# Substitutions in a minibinder for a GFA family protein

The starting design is a helical minibinder of 94 residues, set against a GFA family protein from an unclassified Mesorhizobium.

Target: MLHKGSCHCGKVAFEFVAEVTDALRCNCSICARKGALLCAIPHESLTLHAWGDDLGTYSFGNRAIAHRFCRTCGIHPFAEDVREDGERNAYINLNCVSDLDRSTLSILDFDGRSA

Starting binder: SKSEKKLFKRLSKFLKFIPPDSLQIYGAFQSVIRAGRKFKKNNEDADAKKFERAKKKLLKLLFKAARKSGKFSEEELEEEEKEIAKLFKKVVMQ

Structure prediction before any mutation:
């Protein structure tokens, strides 16, 4: 199913093809601050409509994940695996997806506070 | 799905030992599920190999940290690997 989303100002827009039935809710420090519901998709399913100057990047820890944000409005629309070897994932902030009824999602709760 | 939640919960006992930014583990978990379902649907050798590689990658990430913690024996990790493989098969075959 084709889904569309963006940051608040629209400068970072995206499309992806996936069956979105589950979402990750994580209470780790970054996920709690974002308030995000996430879904992992194959990176090849993501089509990004943003210019490099519009995207900022934050990485921490082992730096395996690049957390992308709009440099204009500050919204984090997605994150992605840094390495391109094997099956690379993108992690969509489902709150940025315009055509998704989030009430239908099965929530995977992840307690990241201990990590 | 309910089976996915059970499997994810079983993996959670290793999560306290992994490096920060747990999205890597979530991504690896979802890669196993996707590869397994593709193998079930298509039943091709290439899909079976992808499924096995994805499982090995996830377990490598989980067990590297668990070994470093000093709280698990190799025998315990072998038992966990077998149980995790059974659960992935169950989830994929639903």

The binder's first helix lies along target L108 and F110, the following loop meets target F60 and H67, and its second helix crosses target L38, A40, N89 and Y91. Every structure and outcome here is computed, not measured. Each round alters the incumbent, the best design so far.

## Round 1

Problem: True or false: L23I with G27L would boost the binder's predicted affinity.

Solution: False; predicted affinity falls sharply, and no reliable pose emerges. In the incumbent's second helix, L23 nestles against target L38, I65 and Y91, while G27's backbone hydrogen-bonds to target N89. Leucine may be too bulky for the glycine's place, though isoleucine's different branching could also matter.

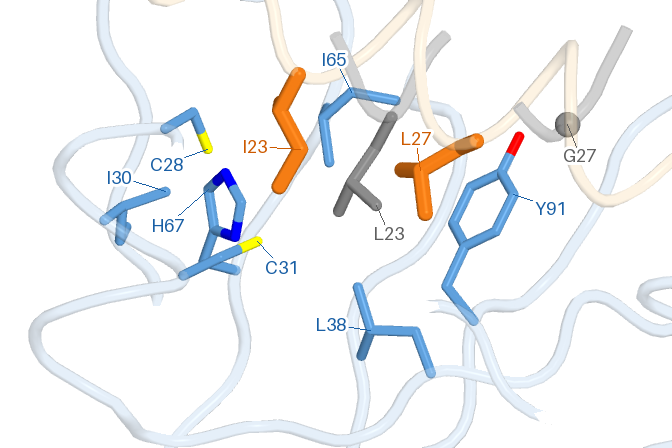
L23I and G27L near target L38, I65 and Y91, with old side chains gray, new ones orange and target residues blue. These views use one predicted model apiece and draw its polar contacts as dashes; the text counts only contacts that most of the models share.

## Round 2

Problem: Would you expect E4L with L15M to destabilise the complex?

Solution: No, predicted stability stays about the same. In the first helix, L4 replaces a like-charge encounter with target D22 by simple contact, and M15 touches target F110 as leucine did. Any benefit may be offset as binder K5 leaves target L108 and binder Y26 loses some contacts.

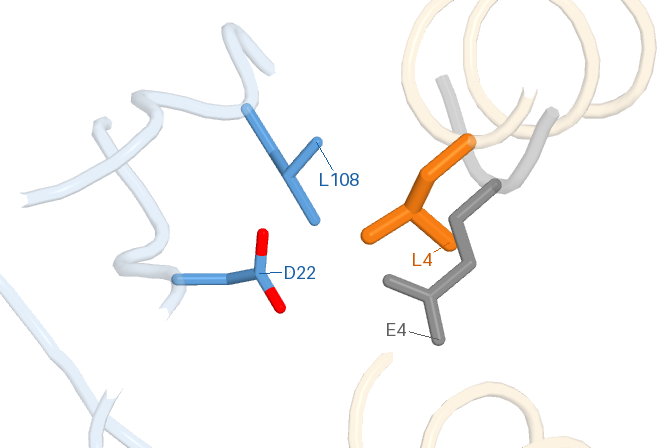
E4L beside target D22 and L108.

## Round 3

Problem: Claim: the S22I, Q30K variant is a better binder than the incumbent. Agree or disagree?

Solution: Agree, it is predicted to bind better and becomes the incumbent. In the second helix, I22 offers target F110 a greasier partner than serine. K30 keeps glutamine's contact with target A40 and adds a salt bridge to target D22. Either could explain the gain.

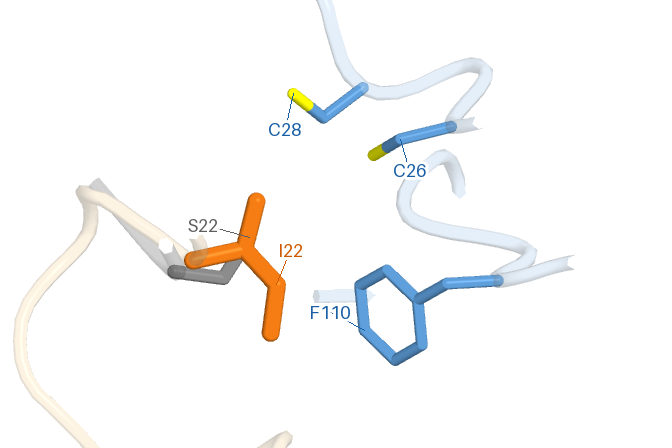
S22I with target C26, C28 and F110.

## Round 4

Problem: Does the G27M, K57R variant hold the target more tightly?

Solution: Seemingly not; its predicted grip loosens drastically, leaving no dependable pose. Before, binder G27 bonded to target N89, and K57, in the third helix, to target D85's backbone. Arginine preserves the charge, so crowding by methionine is the likelier cause.

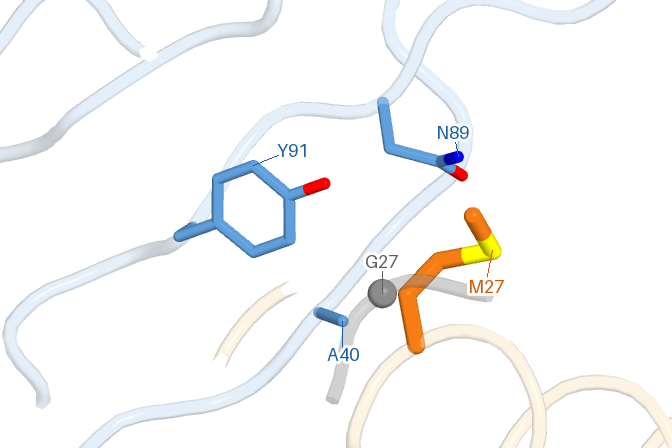
G27M near target A40, N89 and Y91.

## Round 5

Problem: After I22Q and Y26F, how well does this binder bind?

Solution: Probably about as well as before, by prediction, so the incumbent stays. Binder Q22 still touches target F110. In the second helix, F26 keeps the ring's contacts with target L24, C39, A40 and Y91 but loses tyrosine's hydrogen bonds to the target backbone. The hydroxyl looks dispensable, although new bonds from the binder's loop to target N62 may compensate.

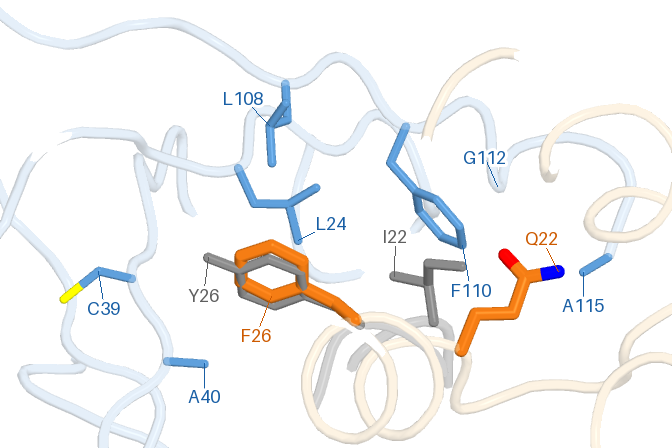
Y26F and I22Q with target L24, C39, A40 and F110.

## Round 6

Problem: True or false: P20L with Y26K would raise predicted affinity.

Solution: False; predicted affinity drops steeply. Binder K26 retains only target L24 from tyrosine's many partners, and L20, in the loop, shifts from target F60 to N62. A flexible, charged chain probably fills the ring's largely nonpolar site poorly, though losing proline may contribute.

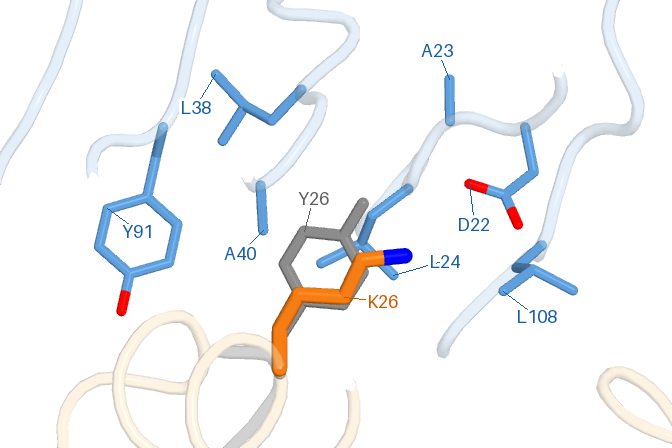
Y26K with target L24, L38, A40 and Y91.

## Round 7

Problem: Would you expect E4L with Q24I to destabilise the complex?

Solution: No, the complex is predicted to be stabilised, and both substitutions are kept. Binder L4 removes the like charge beside target D22 and reaches target L108. Early in the second helix, I24 gives up glutamine's hydrogen bond to target N62 but stays against target A64 and I65, suitably nonpolar neighbours. Round 2 hints that Q24I matters, without isolating it.

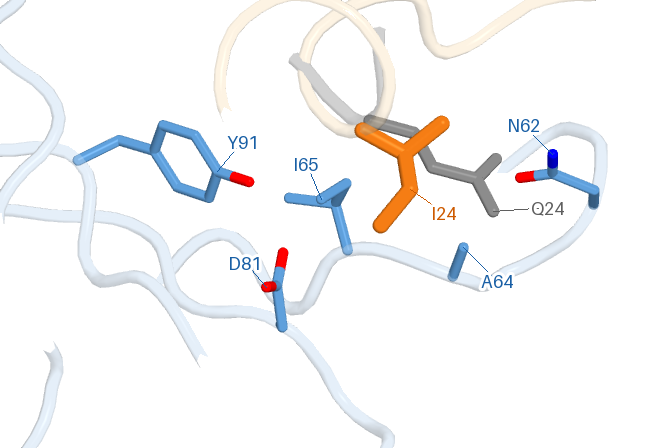
Q24I with target N62, A64, I65 and D81.

## Round 8

Problem: Claim: the D21S, K30R variant outdoes the incumbent. Agree or disagree?

Solution: Disagree; it is predicted to bind far worse. Binder D21, in the loop, rested against target F60 and I65 and hydrogen-bonded to target H67; serine merely grazes I65. Binder R30 preserves the salt bridge to target D22, so suspicion falls mainly on the loop.

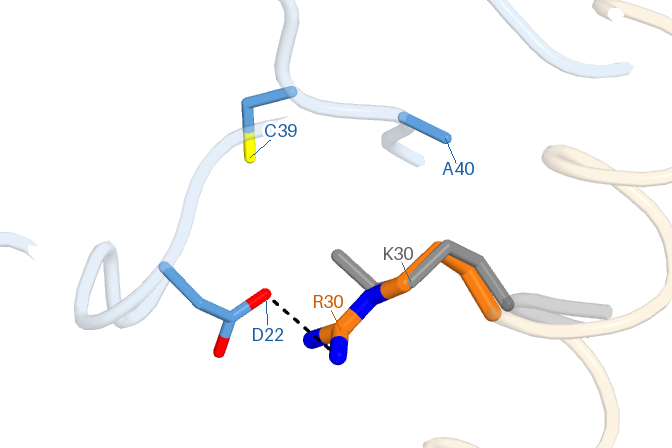
K30R with target D22, C39 and A40.

## Round 9

Problem: Does the I22P, K30R variant hold the target more tightly?

Solution: Seemingly not; its predicted grip loosens. Binder P22 still meets target F110 and adds target C28, while R30 keeps lysine's partners. These contacts do not explain the decline. Proline may strain the start of the helix, or arginine may fit less well.

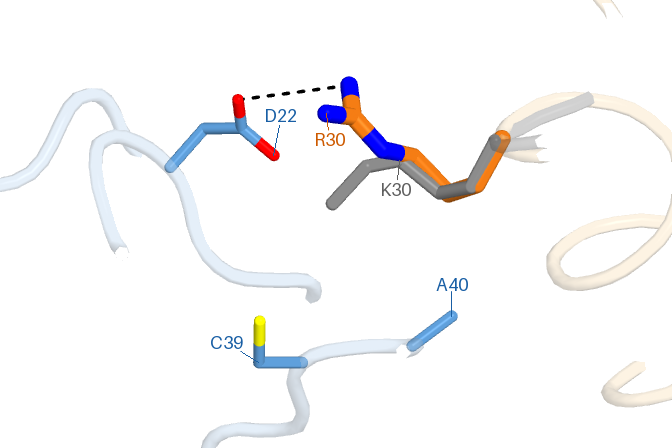
K30R beside target D22, C39 and A40.

## Round 10

Problem: After R37K and A54L, how well does this binder bind?

Solution: Probably better than before, by prediction, making it the new incumbent. Binder position 37 has no lasting target contact either way. In the third helix, L54 reaches target E87, which alanine did not, and binder K50 gains a salt bridge to that glutamate. The interface seems to widen, though neither substitution is tested alone.

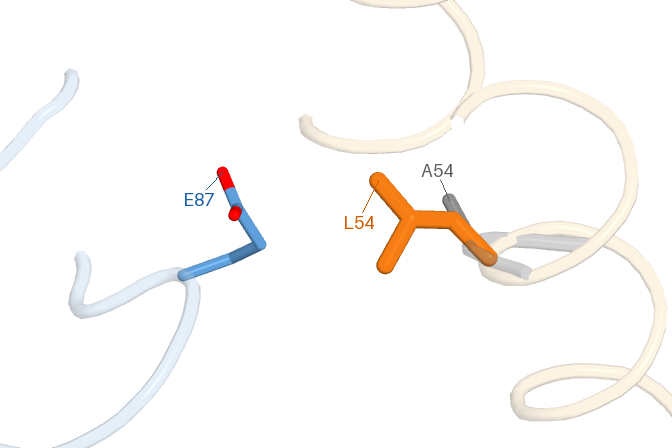
A54L beside target E87.

## Round 11

Problem: True or false: F8L with L23F would boost predicted affinity.

Solution: False; predicted affinity goes down greatly. Binder L8 loses phenylalanine's contact with target L24, and other first-helix contacts disappear. Binder F23 keeps leucine's partners and adds target C31, H67 and A79. Those additions may reflect crowding, or may simply fail to repay the loosened first helix.

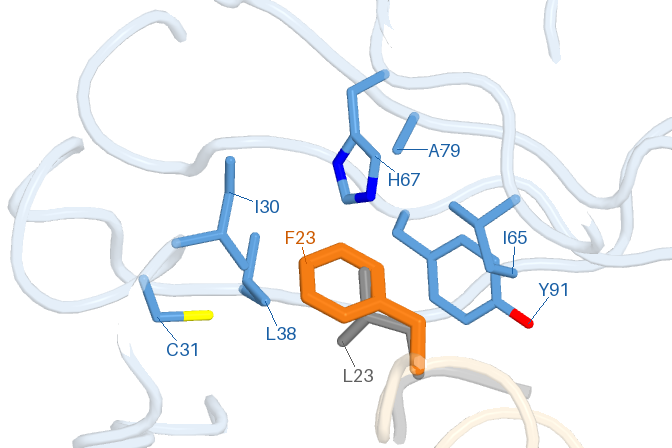
L23F among target C31, L38, I65, H67, A79 and Y91.

## Round 12

Problem: Would you expect L4V with K5D to destabilise the complex?

Solution: Yes, the complex is predicted to be less stable. The shorter binder V4 keeps target L108 but loses target D22. Binder D5 abandons lysine's contact with target S106 and only brushes target I107 and L108. Reduced reach at the helix tip is a plausible cause.

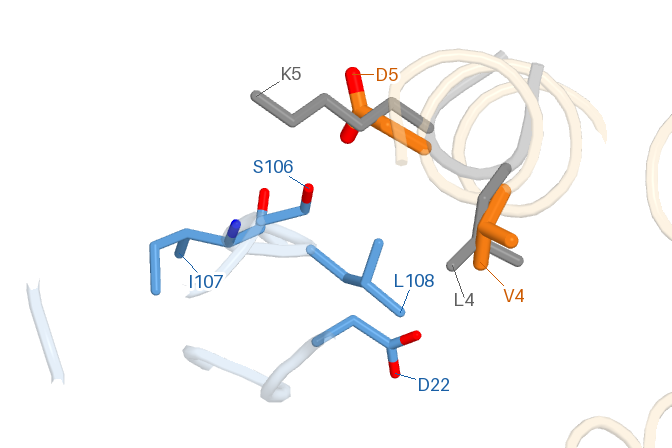
L4V and K5D with target D22, S106, I107 and L108.

## Round 13

Problem: Claim: the F8W, I18T variant binds better than the incumbent. Agree or disagree?

Solution: Disagree; it is predicted to be about equal and is not kept. Binder W8 retains target L24 and L108, trading target F110 for a hydrogen bond to target D109's backbone. A larger ring seems tolerable. Neither loop residue at binder position 18 steadily touches the target, though binder D21 loses its bond to target H67.

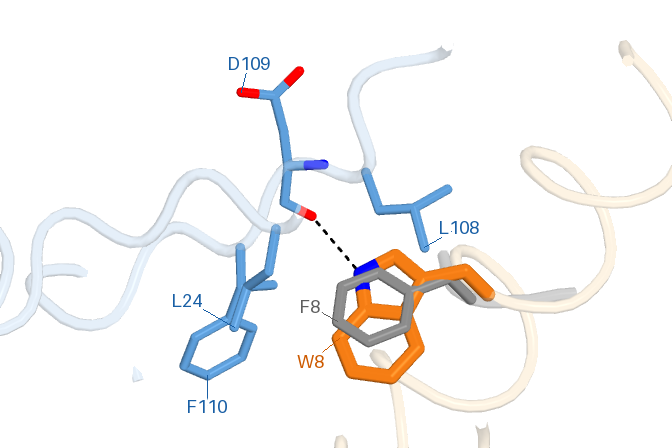
F8W with target L24, L108, D109 and F110.

## Round 14

Problem: Does the P20R, R34L variant hold the target more tightly?

Solution: Seemingly not; its predicted grip stays similar, and the incumbent stands. Binder R20 loses proline's contacts with target F60 and N62. In the second helix, L34 keeps target P42 but cannot make arginine's hydrogen bonds to target A40 and N89. Binder D21 also releases target H67. The contacts leave unexplained why these losses cost so little.

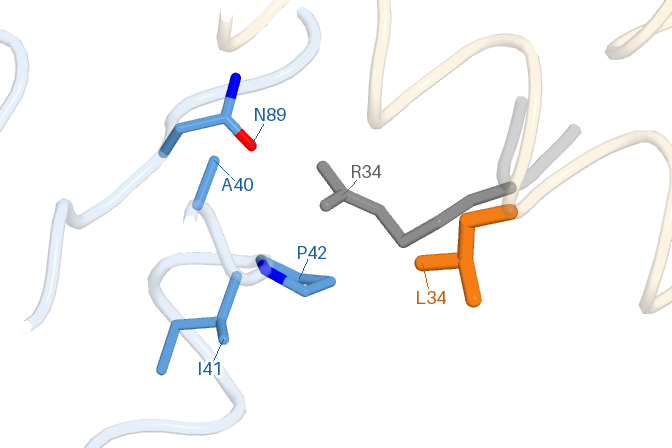
R34L with target A40, I41, P42 and N89.

## Round 15

Problem: After F8L and D21S, how well does this binder bind?

Solution: Probably far less well than before, by prediction. Binder L8 again falls short of target L24, and S21 loses target F60 and H67. Shrinking both side chains likely weakens two separate patches, but their shares of the loss are unknown.

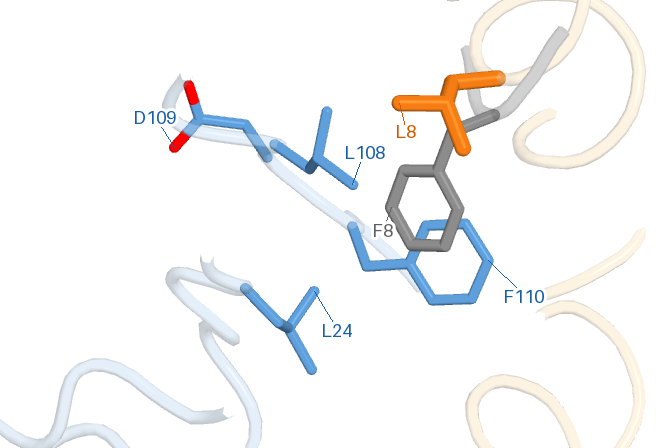
F8L with target L24, L108, D109 and F110.

## Round 16

Problem: True or false: D21E with G27S would increase predicted affinity.

Solution: False; predicted affinity falls a long way. Binder E21 keeps the charge but loses the bond to target H67 and only skims the nearby target loop. Binder S27 touches target N89 and hydrogen-bonds to target Y91, while neighbouring binder Y26 loses Y91. Glutamate may be too long, and even serine may intrude.

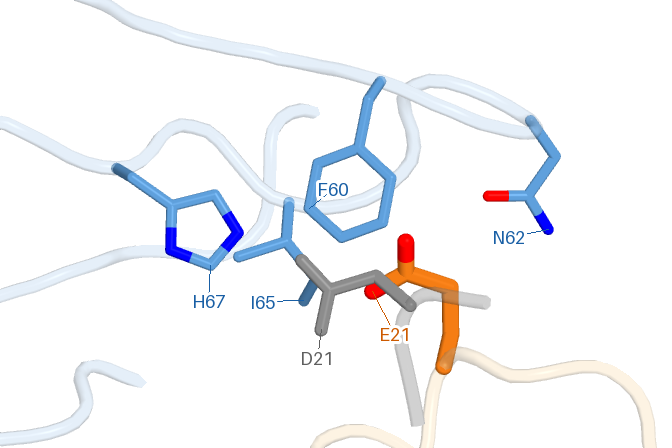
D21E with target F60, N62, I65 and H67.

## What this target wants

The best design, from round 10, carries E4L, S22I, Q24I, Q30K, R37K and A54L. It is predicted to bind far better than the start, with a confidently modelled interface.

Final binder: SKSLKKLFKRLSKFLKFIPPDILIIYGAFKSVIRAGKKFKKNNEDADAKKFERLKKKLLKLLFKAARKSGKFSEEELEEEEKEIAKLFKKVVMQ

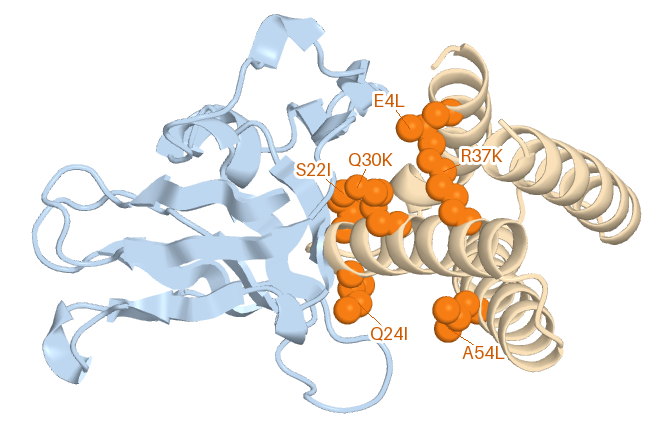
The final complex, with the target pale blue, the binder pale orange and side chains that differ from the start as orange spheres.

Because substitutions come in pairs, single-position lessons are inferences. The predictions favor aromatic rings at binder positions 8 and 26, flanking target L24, and leucine at 23 against target L38, I65 and Y91. They favor glycine at 27, close to target N89, and aspartate at 21, although its bond to target H67 is not always needed.

Around this core, they favor nonpolar binder residues at 4, 24 and 54, and lysines at 30 and 50 facing target D22 and E87. Binder positions 15, 20 and 34 look more forgiving. They argue against any side chain tried at 27, serine or glutamate at 21, leucine at 8, lysine at 26, and shortening positions 4 and 5 together.